# Designing a nanobody against 2-C-methyl-D-erythritol 4-phosphate cytidylyltransferase

The target is 2-C-methyl-D-erythritol 4-phosphate cytidylyltransferase from Verrucomicrobiota.

Target sequence: MLSAIIVAAGTSRRMGFDKLIAPLAGAPVLQHSINAFIRSEAVNEVIIVCPEERFTQLDLTQNGTVIKRIDGGADRHNSVSNGLDALDASSTWVAVHDGARPLISQQQIVTTLKAAQRHKAATSARRITETVKRADSNQCISESVDRENLWAMETPQIFSKDLLLDAYAKVEKSQQLVTDEVSALELIGVHTYLVPNPTPNLKITYPEDLALAELLYPESE

Starting nanobody, numbered sequentially along the chain: QVQLVESGGGLVQAGGSLRLSCAASGITFSFYNMAWYRQDPGKQRALVARIYRYGIIDYDDSVKGRFTISRDNAKNTVHLQMNSLKPEDTAVYYCNADRPSRREDYWGQGTQVTVSS

Predicted structure:
């Protein structure tokens, strides 16, 4: 019923190490991201879009959930397209999740799925609580931004399979670069429902994010 | 422009074997998932076997251990080796090529397989 595509094809070699295999609580970052979906009772298959050398470094939970590894593409949207082409034919819902988001909770996966089942498209997100300003090209504040209803995007992003396939067919035809699946849905006029996430779900981007993730990591799994 | 041409169907006695072949043209074959479906009269097409672009293979439970799907990307062909055939395997068998990310889904004309008891 629900298939998860874990996007993990990007490189982080500018730091001299692969952030997705870096340890977090004794296991690779990517392993935590994948196992969150394997352990979800709602998830029937997990498609991991990553290089084979990265995949072989993982010790994944074995619980009857179907696990597939496939190669990524040149850009993120190519990697997602490759994942879509590997979906089981019986899949009806598709989650797309960043491999660099190891702290995603079981409750947020389930809540986002239920919202997608009501709205056909839903995304994990957080309200912006800090004051936000727009800057000009000289790094001077040019205007205030009204943060009421301003949201930071996260993953998972969950969609009916048909909607996501329609959106990605448009992406491939137009050759547009999209940064997430919500942006792809906008190309076909679909407005995605925002699901508040009350728990930390940071994307590991810089080395200091690992230290923060260690502090936030829940001790009871 | 896209053509999928099945061959190898026919009449066979129970316990026998057949090899179905499907030749594809008009597509870049290596980009497509290939499958065999079958259809009984008055019913919907049902998956028999699929071989994904990446080599992953799915079988319907009723054919596991008896049927083998394979592909040859150099010849643009997919095959279904059907062993230990049963009368309930009698159906029209269809070759399918799909690429879900492009909403591309192509079908052959079908080939009849009849298994007599």
């Amino acid at each position: 019923m629900l298939s998860a595509i874990i996007v993990a094809a990007g490189t982080s070699r500018r730091m001299g190490f692969d952030k997705l295999i870096a340890p977090l609580a004794g296991a690779p970052v990517l392993q935590h991201s994948i196992n969150a979906f394997i352990r979800s009772e709602a998830v029937n298959e997990v498609i991991i879009v990553c290089p084979e050398e990265r995949f072989t470094q993982l010790d994944l939970t074995q619980n009857g959930t179907v696990i597939k590894r496939i190669d990524g593409g040149a850009d993120r949207h190519n990697s997602v397209s490759n994942g879509l082409d590997a979906l089981d034919a019986s899949s009806t819902w598709v989650a797309v999740h960043d491999g660099a988001r190891p702290l995603i909770s079981q409750q947020q996966i389930v809540t986002t799925l239920k919202a997608a089942q009501r709205h056909k498209a839903a995304t994990s997100a957080r309200r912006i609580t800090e004051t936000v300003k727009r800057a000009d090209s000289n790094q001077c504040i040019s205007e205030s931004v009204d943060r009421e209803n301003l949201w930071a995007m996260e993953t998972p992003q969950i969609f009916s399979k048909d909607l996501l396939l329609d959106a990605y067919a448009k992406v491939e035809k137009s050759q547009q670069l999209v940064t997430d699946e919500v942006s792809a849905l906008e190309l076909i006029g679909v407005h995605t429902y925002l699901v508040p996430n009350p728990t930390p779900n940071l994307k590991i981007t810089y080395p200091e994010d690992l230290a923060l993730a260690e502090l936030l990591y829940p001790e009871s799994e | 422009q896209v053509q999928l041409v099945e061959s190898g169907g026919g009449l066979v006695q129970a316990g026998g074997s057949l090899r179905l072949s499907c030749a594809a043209s008009g597509i870049t074959f290596s980009f497509y998932n290939m499958a065999w479906y079958r259809q009984d009269p008055g019913k919907q097409r049902a998956l028999v076997a699929r071989i994904y672009r990446y080599g992953i293979i799915d079988y319907d439970d009723s054919v596991k251990g008896r049927f083998t799907i394979s592909r040859d990307n150099a010849k643009n062909t997919v095959h279904l080796q059907m062993n230990s055939l049963k009368p309930e395997d009698t159906a029209v068998y269809y070759c399918n090529a799909d690429r879900p990310s492009r909403r591309e889904d192509y079908w052959g004309q079908g080939t009849q397989v009849t298994v007599s008891s």

Every structure and binding outcome here is computed rather than measured.

## The CDR2 and CDR3 loops

What do the nanobody mutations I56G and R102L do together?

Result: Predicted affinity stays about the same. In CDR2, I56 rests against the target's K68, while glycine makes no lasting contact. In CDR3, leucine still touches the target's E172 but cannot form arginine's salt bridge. The nanobody's Y52 also loses its hydrogen bond to the backbone of target L87. These contacts seem dispensable, although the mutations could offset each other. The starting nanobody remains the template, the best design so far and the basis of the next variant.

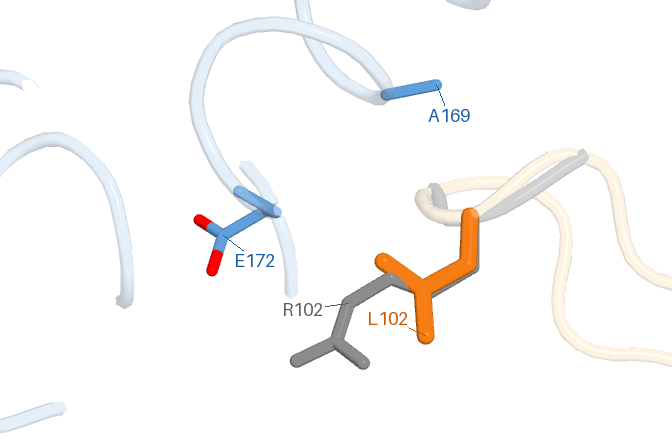
R102L beside target A169 and E172, with the old side chain in gray, the new one in orange and target residues in blue. Here and below, any dashes link polar atoms that lie close in one sampled model; only those that persist from model to model count as bonds in the text.

How does P100K, in CDR3, fare?

Result: Predicted affinity falls sharply. P100 lies against the target's D85 and L165, and with lysine there the nanobody has no reliable modelled position on the target. A positive charge might seem suited to D85, but proline's compact ring and its restraint on the loop probably matter more.

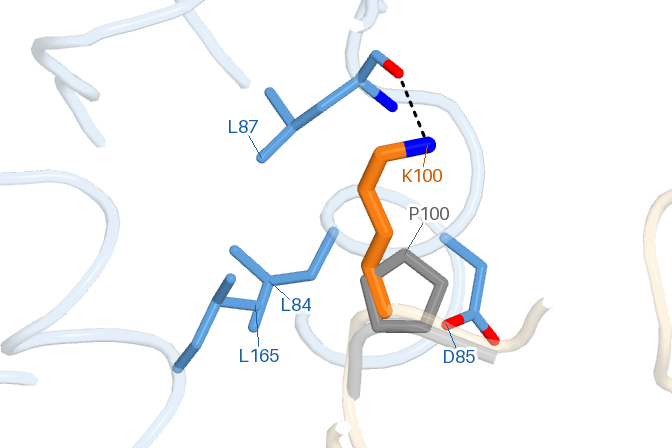
P100K with target L84, D85, L87 and L165.

What happens when R103S puts a small polar residue farther along the loop?

Result: The variant badly underperforms in silico. R103 forms salt bridges with the target's D162 and D166, hydrogen-bonds to the D162 backbone and lies along L165 and A169. Serine presumably lacks both the reach and the charge to engage this helix, though the variant's complex is too uncertain to show it.

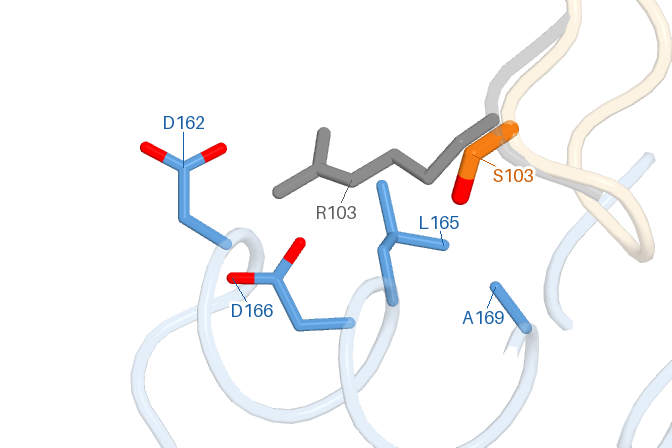
R103S overlaid on the template's pose, with target D162, L165, D166 and A169.

What about an aromatic ring in place of the proline, P100Y?

Result: This mutation is predicted to be very harmful. No trustworthy arrangement emerges to replace proline's fit against target D85 and L165. Lysine and tyrosine differ chemically, so their shared outcome suggests limited room or a need for proline's backbone shape.

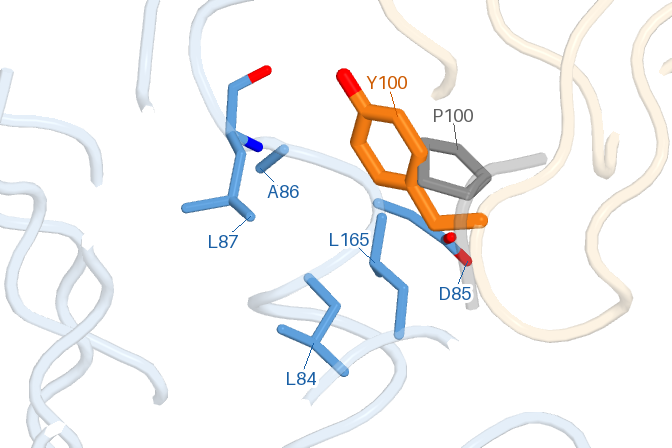
P100Y overlaid on the template's pose, near target L84, D85 and L165.

How does the neighboring mutation S101H affect the nanobody?

Result: It is expected to reduce affinity greatly. S101 sits against the target's S81 and hydrogen-bonds to D85 through both its backbone and its hydroxyl. Histidine can form hydrogen bonds too, but its ring may be too large for that geometry. The variant cannot be placed with confidence.

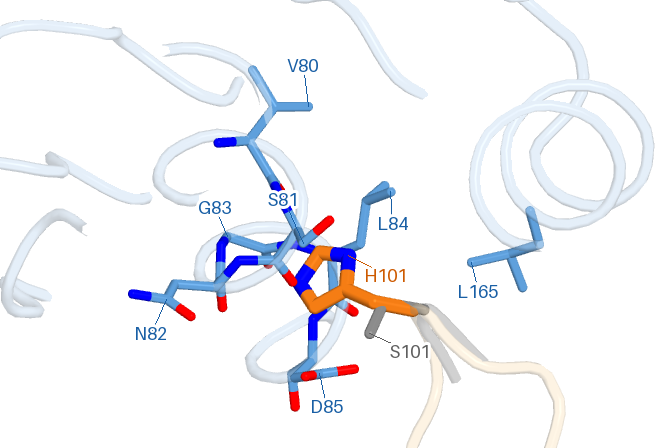
S101H overlaid on the template's pose, near target S81, D85 and L165.

What comes of pairing R102I with R103Y?

Result: Predicted affinity drops steeply, so the starting design is still the template. The pair removes the charges that meet the target's E172, D162 and D166, and leaves no dependable binding mode. The earlier variants make position 103 the likelier cause, but this one cannot separate the mutations.

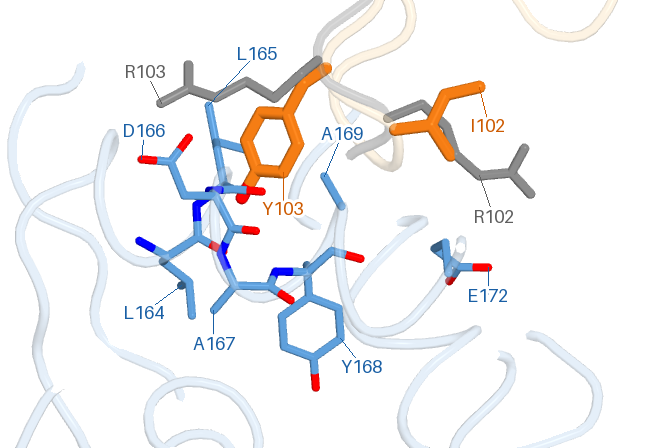
R102I and R103Y overlaid on the template's pose, near target L165, D166, A169 and E172.

## Around the target's A86, D85 and D166

In CDR2, what is the effect of R50K together with Y52F?

Result: The variant outperforms the template in silico, and both mutations are carried forward. R50 only grazes the target's A89, and lysine has no consistent contact. Phenylalanine keeps tyrosine's packing against target A86 and L87 while giving up the hydrogen bond to the L87 backbone. The ring seems to be enough here, but the contacts do not explain the gain, and neither mutation can be credited alone.

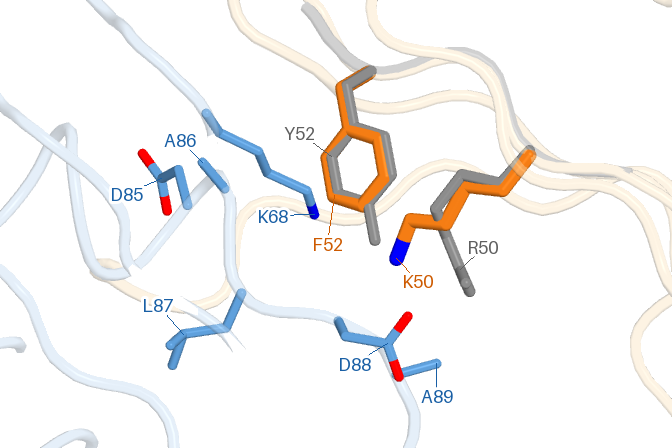
R50K and Y52F with target A86, L87, D88 and A89.

On this new template, what does S101D do?

Result: A large loss of affinity is predicted. Here S101 has its contacts with target S81 and D85, plus a backbone-to-backbone hydrogen bond with target A169. The variant's placement is unresolved, but aspartate would bring a negative charge close to D85. Together with the histidine result, this suggests that the site prefers something small and neutral.

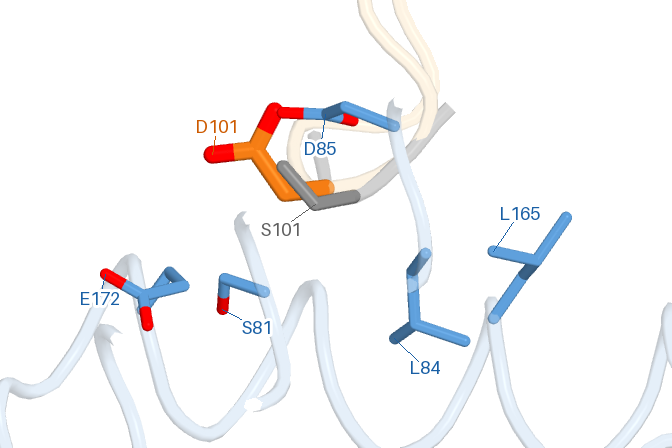
S101D overlaid on the template's pose, near target S81, D85 and L165.

How does R103Y behave when R102 is left alone?

Result: By itself, it is predicted to be severely harmful. Arginine's salt bridges to target D162 and D166 are impossible for tyrosine, and no convincing complex appears. This mutation could therefore account for the earlier double variant's decline without any contribution from R102I.

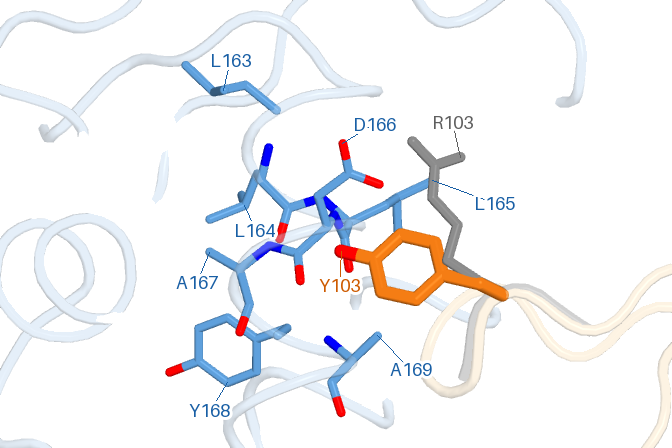
R103Y overlaid on the template's pose, near target L165, D166 and A169.

What if R53K exchanges one positive side chain for another in CDR2?

Result: Predicted affinity rises, and K53 joins the template. Arginine only brushes the target's N82, whereas lysine settles against D85 and forms a salt bridge with it. Meanwhile, the nanobody's R99 loses its own salt bridge to D85. The aspartate effectively changes partners, and the shorter lysine may fit this approach better than arginine does.

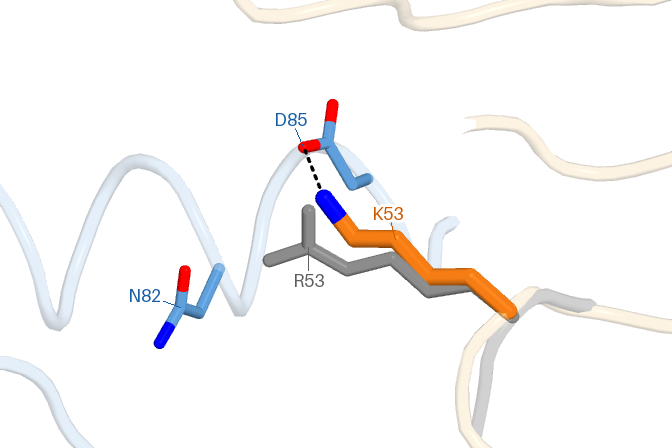
R53K with target N82 and D85.

Back in CDR3, how does R103H compare?

Result: The variant underperforms by a wide margin in silico. Histidine still packs against the target's L165 and A169, and it touches and hydrogen-bonds to D166. Gone are the salt bridges to D162 and D166 and the hydrogen bond to the D162 backbone. Since much of the packing survives, the shorter, mostly neutral histidine points to charge and reach as arginine's main contribution.

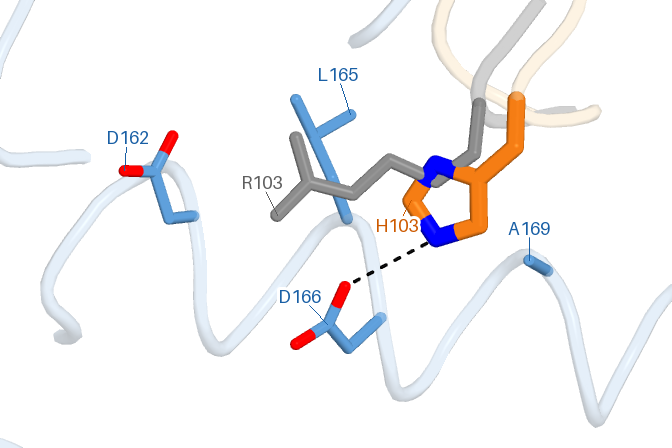
R103H with target D162, L165, D166 and A169.

What follows from combining K53R with R99Y?

Result: The pair is expected to reduce affinity drastically, and the template keeps K53 and R99. Reverting to arginine removes the lysine that bridges to target D85. R99 makes only slight contact with D85 in the template, but it supplies the salt bridge in earlier designs carrying R53, which tyrosine cannot do. D85 may thus be left without a positive partner, although the modelled complex is unreliable and R99Y is not tested alone.

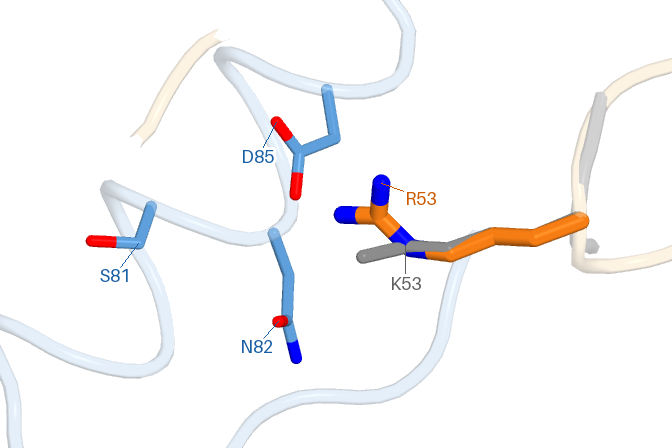
K53R overlaid on the template's pose, with target S81, N82 and D85.

What does reversing a charge with R103E do?

Result: Predicted affinity plunges. Glutamate would face the target's acidic D162 and D166, where arginine forms salt bridges, and the nanobody finds no well-defined position. Repulsion probably adds to the problem, but the serine, tyrosine and histidine variants suggest that losing arginine is costly enough.

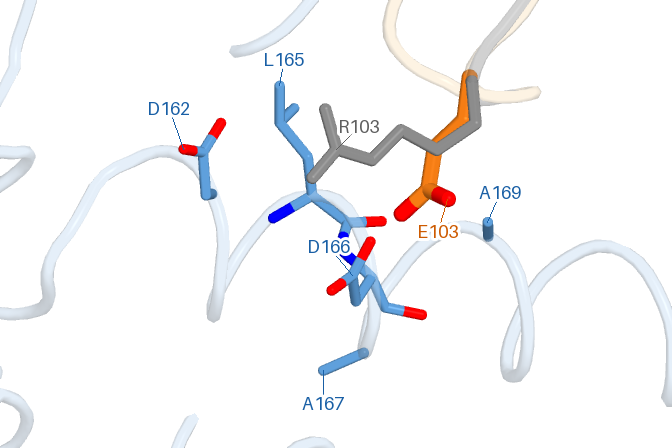
R103E overlaid on the template's pose, near target D162, L165 and D166.

## CDR2 beside the target's I70

What happens when Y54F removes a hydroxyl from the nanobody?

Result: The mutation is predicted to be helpful, and it enters the template. Going into this variant, Y54 lies against the target's I70, N82 and A86 and hydrogen-bonds to N82. Phenylalanine gives up that bond, keeps the packing and also touches D85. Without the hydroxyl, the ring may sit more snugly on this partly nonpolar patch.

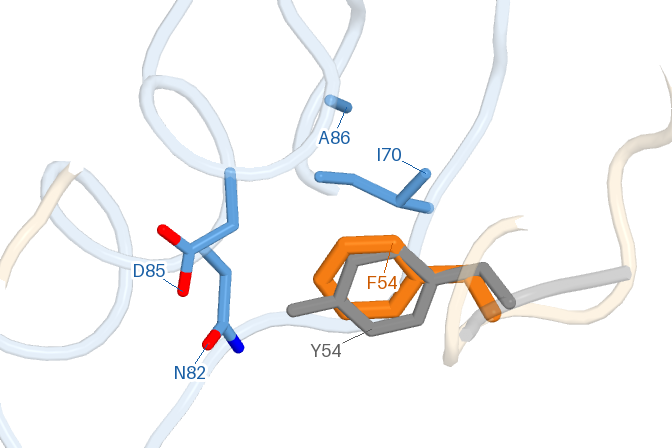
Y54F with target I70, N82, D85 and A86.

And what does F54R do at the same position?

Result: Computed affinity falls a long way, so F54 stays. Arginine keeps contact with target I70 but loses the packing against N82, D85 and A86, and it forms no salt bridge with D85. A flat aromatic ring appears to cover this surface better than a flexible, charged chain.

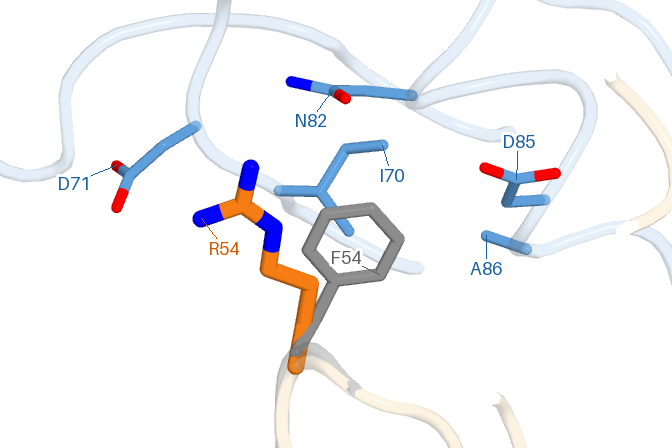
F54R with target I70, N82, D85 and A86.

## The whole interface

The best design overall carries R50K, Y52F, R53K and Y54F, all in CDR2. It far outperforms the starting nanobody in silico, and its interface is modelled with confidence.

Final sequence: QVQLVESGGGLVQAGGSLRLSCAASGITFSFYNMAWYRQDPGKQRALVAKIFKFGIIDYDDSVKGRFTISRDNAKNTVHLQMNSLKPEDTAVYYCNADRPSRREDYWGQGTQVTVSS

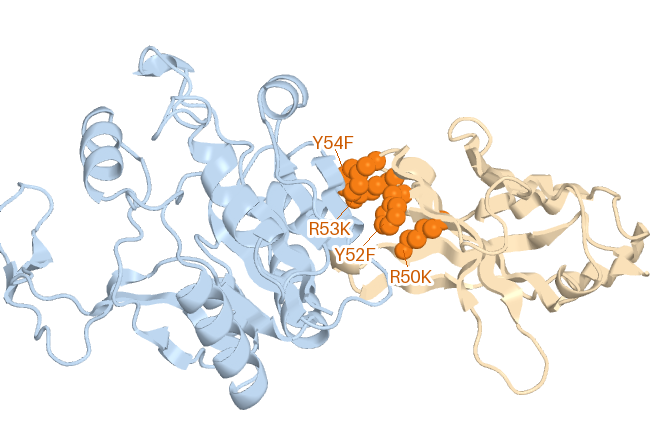
The final complex, with the target in pale blue, the nanobody in pale orange and the side chains that differ from the start as orange spheres.

The predictions favor a binder that surrounds the target's D85 and reaches the acidic pair D162 and D166. In CDR3, that means proline at 100, a small, neutral hydrogen-bonding serine at 101 and a long, positive arginine at 103. Every replacement tried at these positions is predicted to be very harmful. In CDR1, N33 hydrogen-bonds to the backbone of target D85, though its importance is untested.

In CDR2, the predictions favor lysine at 53 to pair with target D85, and phenylalanine at 54 to cover target I70, N82 and A86. Phenylalanine at 52, resting on target A86, is favored in combination with lysine at 50. Nanobody positions 56 and 102 look more forgiving, on the evidence of one double variant.

The changes to avoid in the nanobody are large side chains at 100, bulk or negative charge at 101, loss of the arginine at 103, arginine in place of the ring at 54, and removing K53 and R99 together. Although the target site is acidic, the predictions favor positive charge only where the side chain also fits.